The binder covers a helical, largely nonpolar surface of its target, where leucines and aromatic side chains lie among polar and charged ones. The target is a signal transduction histidine kinase internal region domain-containing protein from Flavobacteriales, and the sequence shown may be one domain of it.

Target: MTSLTLAYFYFRESAKTEIELLQTEKEKEMLQQKILQKNLEPHFLFNNLSVLSGLVKKKPGEVEGFIADLSDVYRYYLTHSEKELVSLKEEIIFLEKYISLMKKRFGNAYSFEIKIDNQNGYIFPYSLQLCVENAIKHNRGSEQSPLKINIERKNAFVQIKNDFKPVDYTKGSGLGNQFLEKSYDINFGKKVTFSQNESEYIVEIPVI

Starting design, a minibinder of 77 residues: SEDKKRRILAIVMNQLQIVKSFINGDNEKFIKLIREFYERNGMPFDIEDVATEDKRQRIMGEVILMGNDQIREILRE

Folding the sequences together gives this model.
């Protein structure tokens, strides 16, 4: 056994490890950029400003609350774009403001319940928003039969459930689910679980 | 008050024009609207802040937030 052979093996394993670390960091950066581009999408901003314009004309008493929530949501997007973790408490505060905006846009077609007594721990940023968006995207609610979305802490997980009211033409939820799975795997080595029965769709997000 | 409502609507309509010009890809109108906003607020305008689509998207968000703050100030009068 030569010293050269041992040095070559060590160098090769070190280089392989470094390449894997760089690839993982690049994937994290790509995921973060994808979220930022989605959250800063100009149609979201245009739609909410249009709602604001209507509130000024017809419901001026609601203007201050709406504009505060819109500003806080957008500031959250701008300041958390590069974070790998946020406290669950921060994410819940953000989610409540996001839901407030959604209610002004869609009326009573959706019903939300957040039941999180223990807010300790950390979560991948925007995880709860993505789950809510997926529930709304793939299911049909109405004022007569609202889509129910429940968000609850279950020990080491946050569980997001919605009743199963599929649209006639299903657009795959795989892109949103796939993104969330990959984000948790790459950043934490943890699994997001998805399950479905005839009445409910369930997502379980690890709390770190 | 009707004066507060009129002033708030003017700000919101300006915000909508900025966002619409970005969506439509009308960069000349977008840049003009951003420059006018900066001038009205006594802020120095740097053309490099609108040189790329990413920069235009970021400055749009910042200008919208500043307009929201102005609306909130009017509401507190």
């Amino acid at each position: 056994m030569t010293s050269l052979t041992l040095a070559y093996f060590y160098f090769r394993e070190s280089a392989k490890t470094e390449i894997e670390l760089l690839q993982t960091e690049k994937e994290k950066e790509m995921l973060q950029q994808k979220i930022l581009q989605k959250n800063l999408e100009p149609h979201f901003l245009f739609n909410n400003l249009s709602v604001l314009s209507g509130l000024v004309k017809k419901k001026p008493g609601e203007v201050e609350g709406f504009i505060a929530d819109l500003s806080d949501v957008y500031r959250y997007y701008l300041t958390h774009s590069e974070k790998e973790l946020v406290s669950l408490k921060e994410e819940i505060i953000f989610l409540e403001k996001y839901i407030s905006l959604m209610k002004k846009r869609f009326g009573n077609a959706y019903s939300f319940e957040i039941k999180i007594d223990n807010q300790n721990g950390y979560i991948f940023p925007y995880s709860l928003q993505l789950c809510v968006e997926n529930a709304i995207k793939h299911n049909r609610g109405s004022e007569q039969s609202p889509l129910k979305i429940n968000i609850e802490r279950k020990n080491a997980f946050v569980q997001i459930k919605n009743d199963f009211k599929p649209v006639d033409y299903t657009k795959g939820s795989g892109l949103g689910n796939q993104f969330l799975e990959k984000s948790y795997d790459i950043n934490f080595g943890k699994k997001v679980t998805f399950s479905q029965n005839e009445s409910e769709y369930i997502v379980e997000i690890p709390v770190i | 008050s009707e004066d507060k409502k009129r002033r708030i609507l003017a700000i919101v309509m300006n915000q909508l024009q900025i966002v619409k010009s970005f969506i439509n890809g009308d960069n000349e109108k977008f840049i003009k609207l951003i420059r006018e906003f900066y001038e009205r607020n006594g802020m120095p305008f740097d053309i490099e802040d609108v040189a790329t689509e990413d920069k235009r998207q970021r400055i749009m968000g910042e200008v919208i937030l500043m307009g929201n703050d102005q609306i909130r100030e009017i509401l507190r009068e």

The binder's helix 1 runs across target P42, F46, L49 and V56, while its helix 4 stretches from target L40 past Y74 and S71 to E64. Every structure and binding effect described here is computed, and none is measured. Each mutant is compared with the parent, the best design so far. Substitutions are always in the binder.

## Mutant 1: position 57

Changing Q to K at position 57 sends computed binding sharply down. The parent's Q57, on helix 4, rests against target L40 and hydrogen-bonds to its backbone. Lysine replaces that neutral amide with a flexible, charged tip and may lose the bond, but the mutant cannot be placed reliably on the target, so the cause is uncertain.

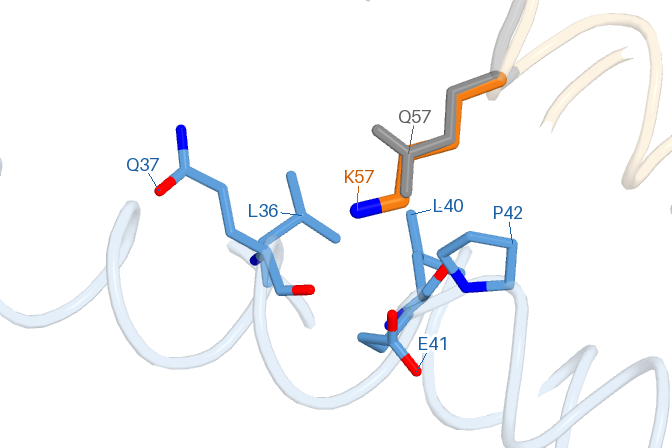
Q to K at position 57, overlaid on the parent's pose near target Q37, L40 and P42, with the old side chain gray, the new one orange and target residues blue. Each close-up shows one of several predicted models, with close polar atoms joined by dashes; the discussion ignores those that don't recur across predictions.

## Mutant 2: positions 8 and 19

With I to W at position 8 and V to S at position 19, the design is expected to be a much weaker binder. In the parent's helix 1, I8 touches target V56, and V19 sits among target P42, L45 and F46. The mutant has no dependable binding geometry. Tryptophan may be too bulky, or serine too small and polar for its greasy surroundings.

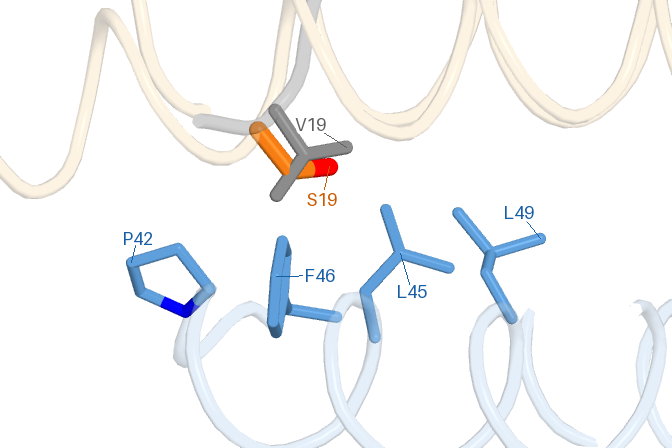
V to S at position 19, with target P42, L45, F46 and L49.

## Mutant 3: positions 20 and 57

K to R at position 20, paired with Q to E at position 57, makes computed binding fall steeply. The parent's K20 lies against target F46, and its Q57 bonds to the backbone of target L40. Glutamate cannot donate a hydrogen bond as glutamine can, which might matter, but the mutant's placement is too uncertain to blame either substitution.

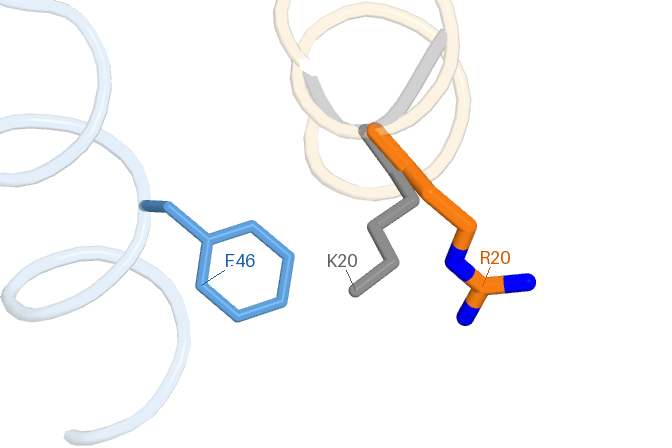
K to R at position 20, overlaid on the parent's pose beside target F46.

## Mutant 4: positions 20 and 57

Combining K to G at position 20 with Q to K at position 57 raises computed binding. Binder G20 only grazes target F46, and binder K57 brushes target Q37, L40 and P42 without the old hydrogen bond. Since the same lysine alone fared badly in mutant 1, glycine makes the difference in this background, though the thinner contacts do not explain why. This mutant becomes the parent.

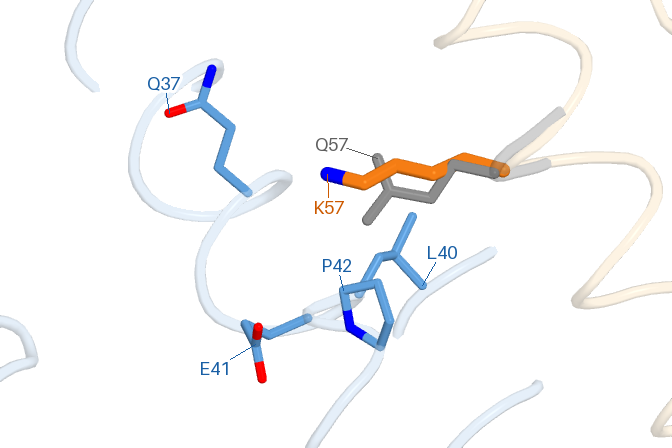
Q to K at position 57, with target Q37, L40, E41 and P42.

## Mutant 5: positions 65 and 68

Computed binding drops a long way with L to Q at position 65 and N to T at position 68. The parent's L65 leans on target S71 and Y74, while its N68 touches target I67 and hydrogen-bonds to S71. No reliable complex emerges. Glutamine may suit the aromatic neighbor less than leucine does, and the shorter threonine may not reach the serine.

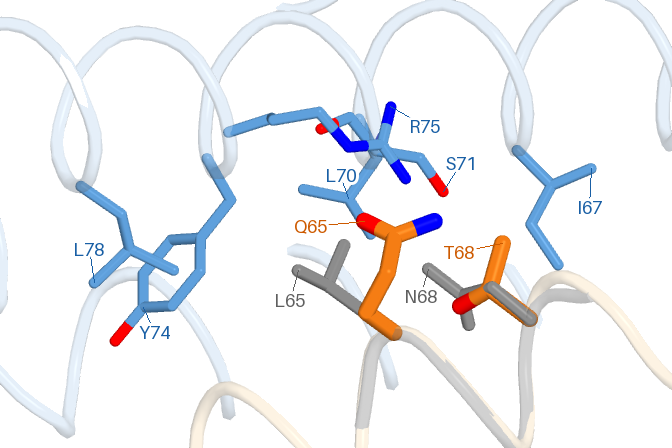
L to Q at position 65 and N to T at position 68, overlaid on the parent's pose near target I67, S71 and Y74.

## Mutant 6: positions 64 and 65

I to L at position 64 and L to Y at position 65 give what is expected to be a far weaker binder. In the parent, I64 nestles against target L45 and L49, and L65 meets target S71 and Y74. The mutant's position on the target is unresolved. Both replacements retain hydrophobic surface, which suggests that shape matters at one or both sites.

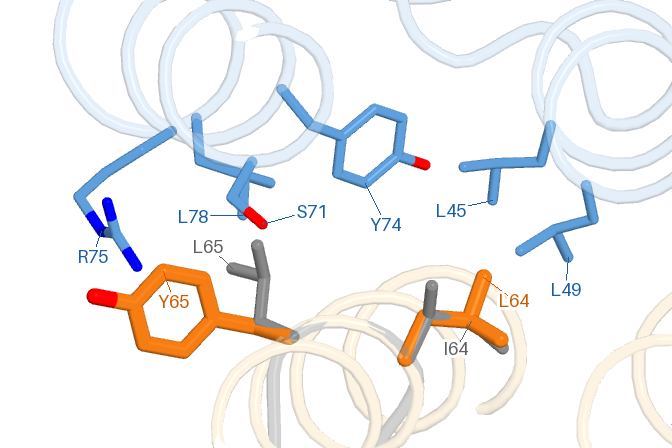
I to L at position 64 and L to Y at position 65, overlaid on the parent's pose near target L45, L49, S71 and Y74.

## Mutant 7: positions 57 and 67

After K to R at position 57 and G to M at position 67, computed binding goes up. Where lysine made glancing contact, binder R57 settles against target Q37 and L40 and restores the hydrogen bond to the L40 backbone. Binder R58 also gains a bond to target S81. Position 67 has no lasting target contact before or after, although methionine may steady helix 4 better than flexible glycine. Either substitution could be responsible, and both pass into the new parent.

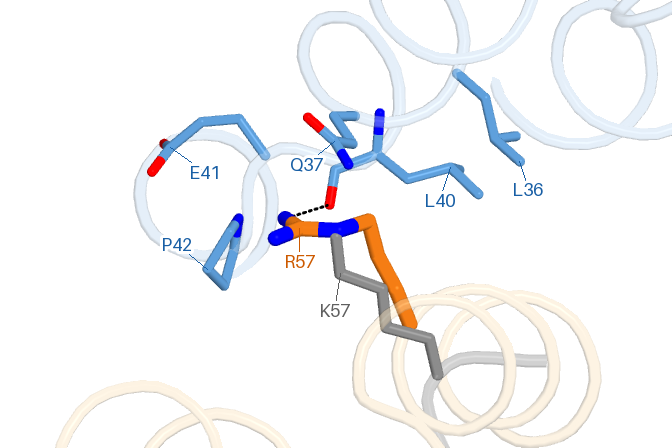
K to R at position 57, with target L36, Q37 and L40.

## Mutant 8: positions 16 and 62

L to N at position 16 with E to D at position 62 leaves computed binding about level. Binder L16 lay against target F46 and L49, whereas asparagine only skims L49 and S50. Either acid at position 62 just grazes target L78. Binder I64 loses contact with target L49, while binder D54 gains a hydrogen bond to target Q33, perhaps offsetting the lost packing. The parent stays.

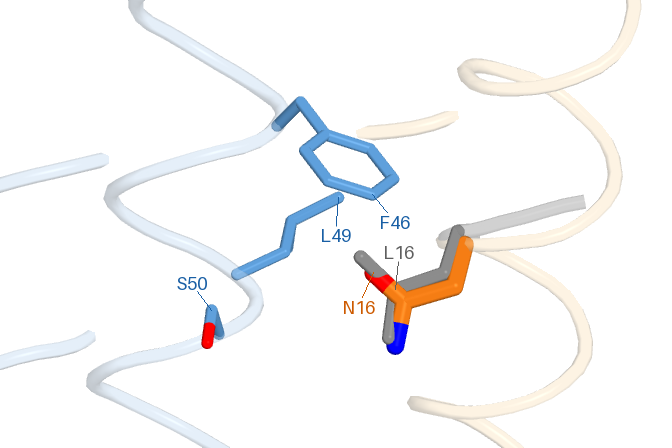
L to N at position 16, with target F46, L49 and S50.

## Mutant 9: positions 57 and 76

The design carrying R to K at position 57 and R to H at position 76 is expected to bind about as well as the parent. Binder K57 hydrogen-bonds to target Q37 instead of the L40 backbone, and binder H76 bonds to target E64, which arginine hardly reached. Binder R58 loses its bond to target S81. These polar contacts may roughly balance, and neither substitution is kept.

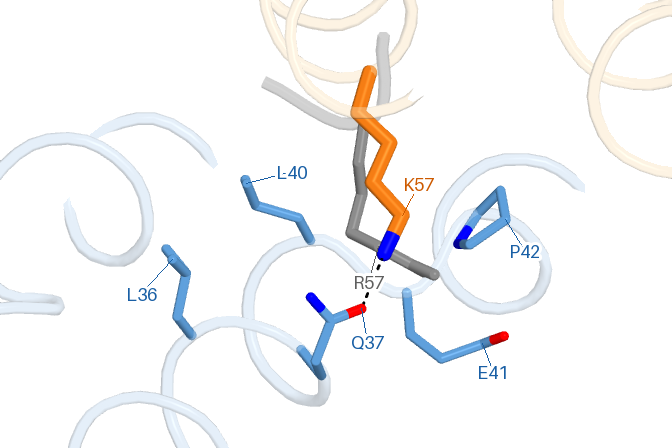
R to K at position 57, with target Q37, L40 and E41.

## Mutant 10: positions 54 and 75

Computed binding hardly moves with D to N at position 54 and L to N at position 75. Binder residue 54 stays loosely beside target Q33 and Q37. Binder L75 rested on target V63 and E64, which asparagine only brushes, suggesting that this edge contact contributes little. The parent is retained.

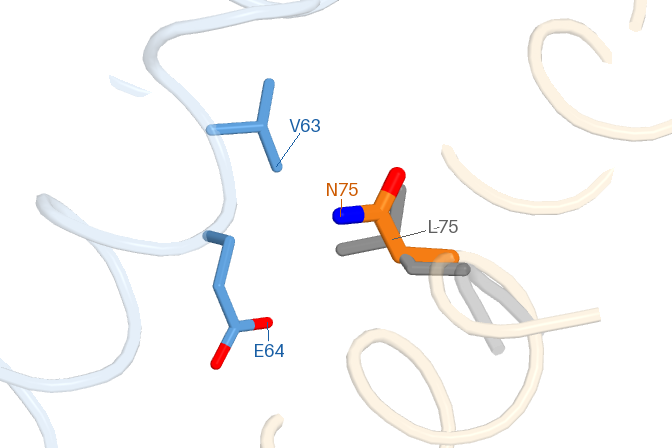
L to N at position 75, with target V63 and E64.

## Mutant 11: position 61

G to I at position 61 is expected to make a stronger binder. Glycine scarcely reached target Y74 and L78, but isoleucine fits against both and against target L40, probably filling a hydrophobic gap. The gain comes even though binder R57 and R58 lose their hydrogen bonds to target L40 and S81, and binder R72 now sits near the like-charged target R75. This is the new parent.

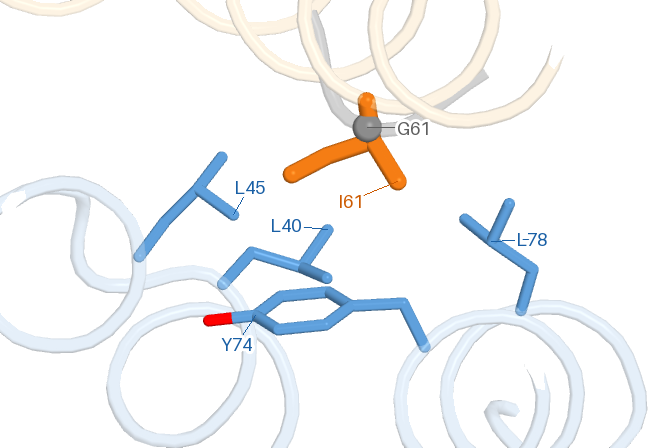
G to I at position 61, with target L40, L45, Y74 and L78.

## Mutant 12: positions 16 and 61

When L to I at position 16 accompanies I to K at position 61, computed binding goes down. Binder I16 keeps the contacts with target F46 and L49. Binder K61 still lies along target Y74 and L78 and forms a salt bridge with E41, but leaves L40. Binder R57 also loses target L40, and binder I64 loses target L49. The salt bridge apparently cannot repay the lost packing, though neither substitution is tested alone.

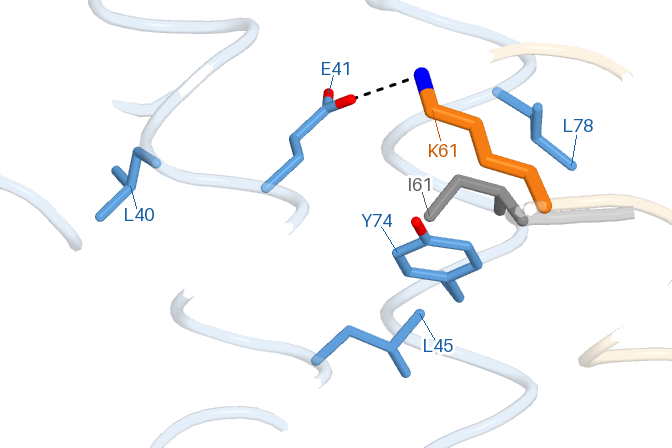
I to K at position 61, with target L40, E41, Y74 and L78.

## Mutant 13: positions 19 and 23

V to I at position 19 plus I to M at position 23 has little effect on computed binding. Binder I19 still meets target P42, L45 and F46, and binder M23 still covers target P42, H43 and F46. This patch seems to accept modest changes among nonpolar side chains. Added contacts along helix 4 bring no clear benefit, and the parent stands.

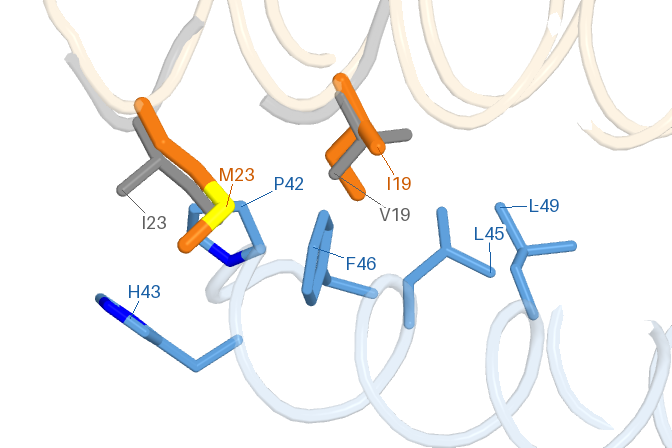
V to I at position 19 and I to M at position 23, with target P42, H43, L45 and F46.

## Mutant 14: positions 58 and 75

With R to K at position 58 and L to R at position 75, computed binding is essentially unchanged. Binder residue 58 gives up a faint touch on target L36. The binder's new R75 trades leucine's contact with target E64 for one with V63 and a hydrogen bond to the P60 backbone. This edge again looks permissive, and neither substitution is carried forward.

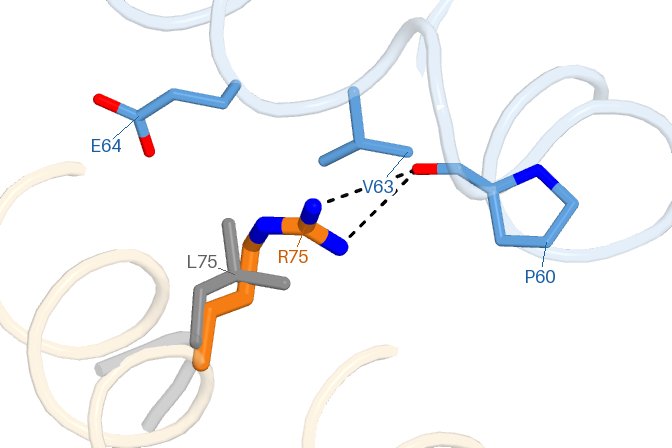
L to R at position 75, with target P60, V63 and E64.

## Mutant 15: position 19

V to Y at position 19 lowers computed binding. Tyrosine keeps target P42 and F46 but loses L45, and binder I23 loses target H43 and F46. Helix 4 picks up contacts, including binder M60 with target L45, without making up the difference. The ring is probably too large for a site that accommodates valine or isoleucine.

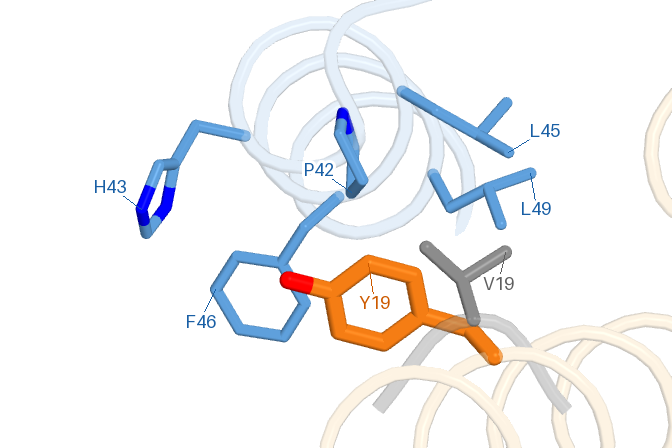
V to Y at position 19, with target P42, H43, L45 and F46.

## The best design

Mutant 11 is the best overall and is expected to be a much stronger binder than the starting design, with a confidently modelled interface. It carries K to G at position 20, Q to R at position 57, G to I at position 61 and G to M at position 67.

Final sequence: SEDKKRRILAIVMNQLQIVGSFINGDNEKFIKLIREFYERNGMPFDIEDVATEDKRRRIMIEVILMMNDQIREILRE

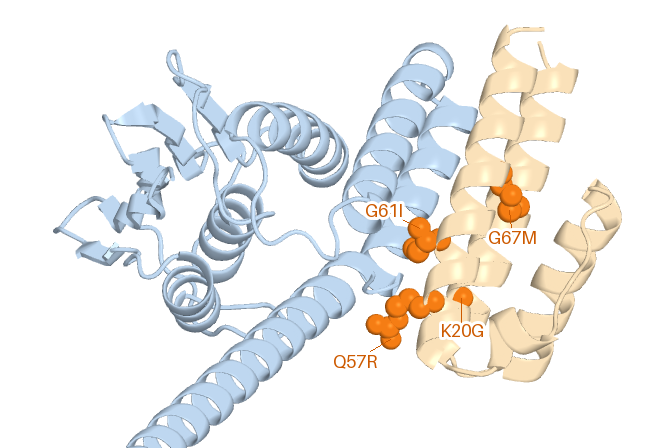
The whole final complex, with the target pale blue, the binder pale orange and side chains that differ from the start as orange spheres.

## What this target wants

The predictions favor well-fitted aliphatic side chains, most clearly isoleucine at binder position 61, against target L40, Y74 and L78. They also favor valine or isoleucine at position 19 and isoleucine or methionine at 23, over target P42 and F46. Binder I8, I64, L65 and the hydrogen-bonding N68 are worth preserving, although that evidence comes from paired substitutions. Binder L9, V12 and the salt bridge from D69 to target R75 also support the modelled interface but are untested.

Glycine is favored at position 20, at least alongside lysine at 57, and with that glycine present, either arginine or lysine can serve at 57. Positions 16 and 75 appear more forgiving. The predictions argue against tyrosine at 19, against lysine at 57 in the otherwise unchanged starting design and, more tentatively, against trading nonpolar packing at 61 for a salt bridge.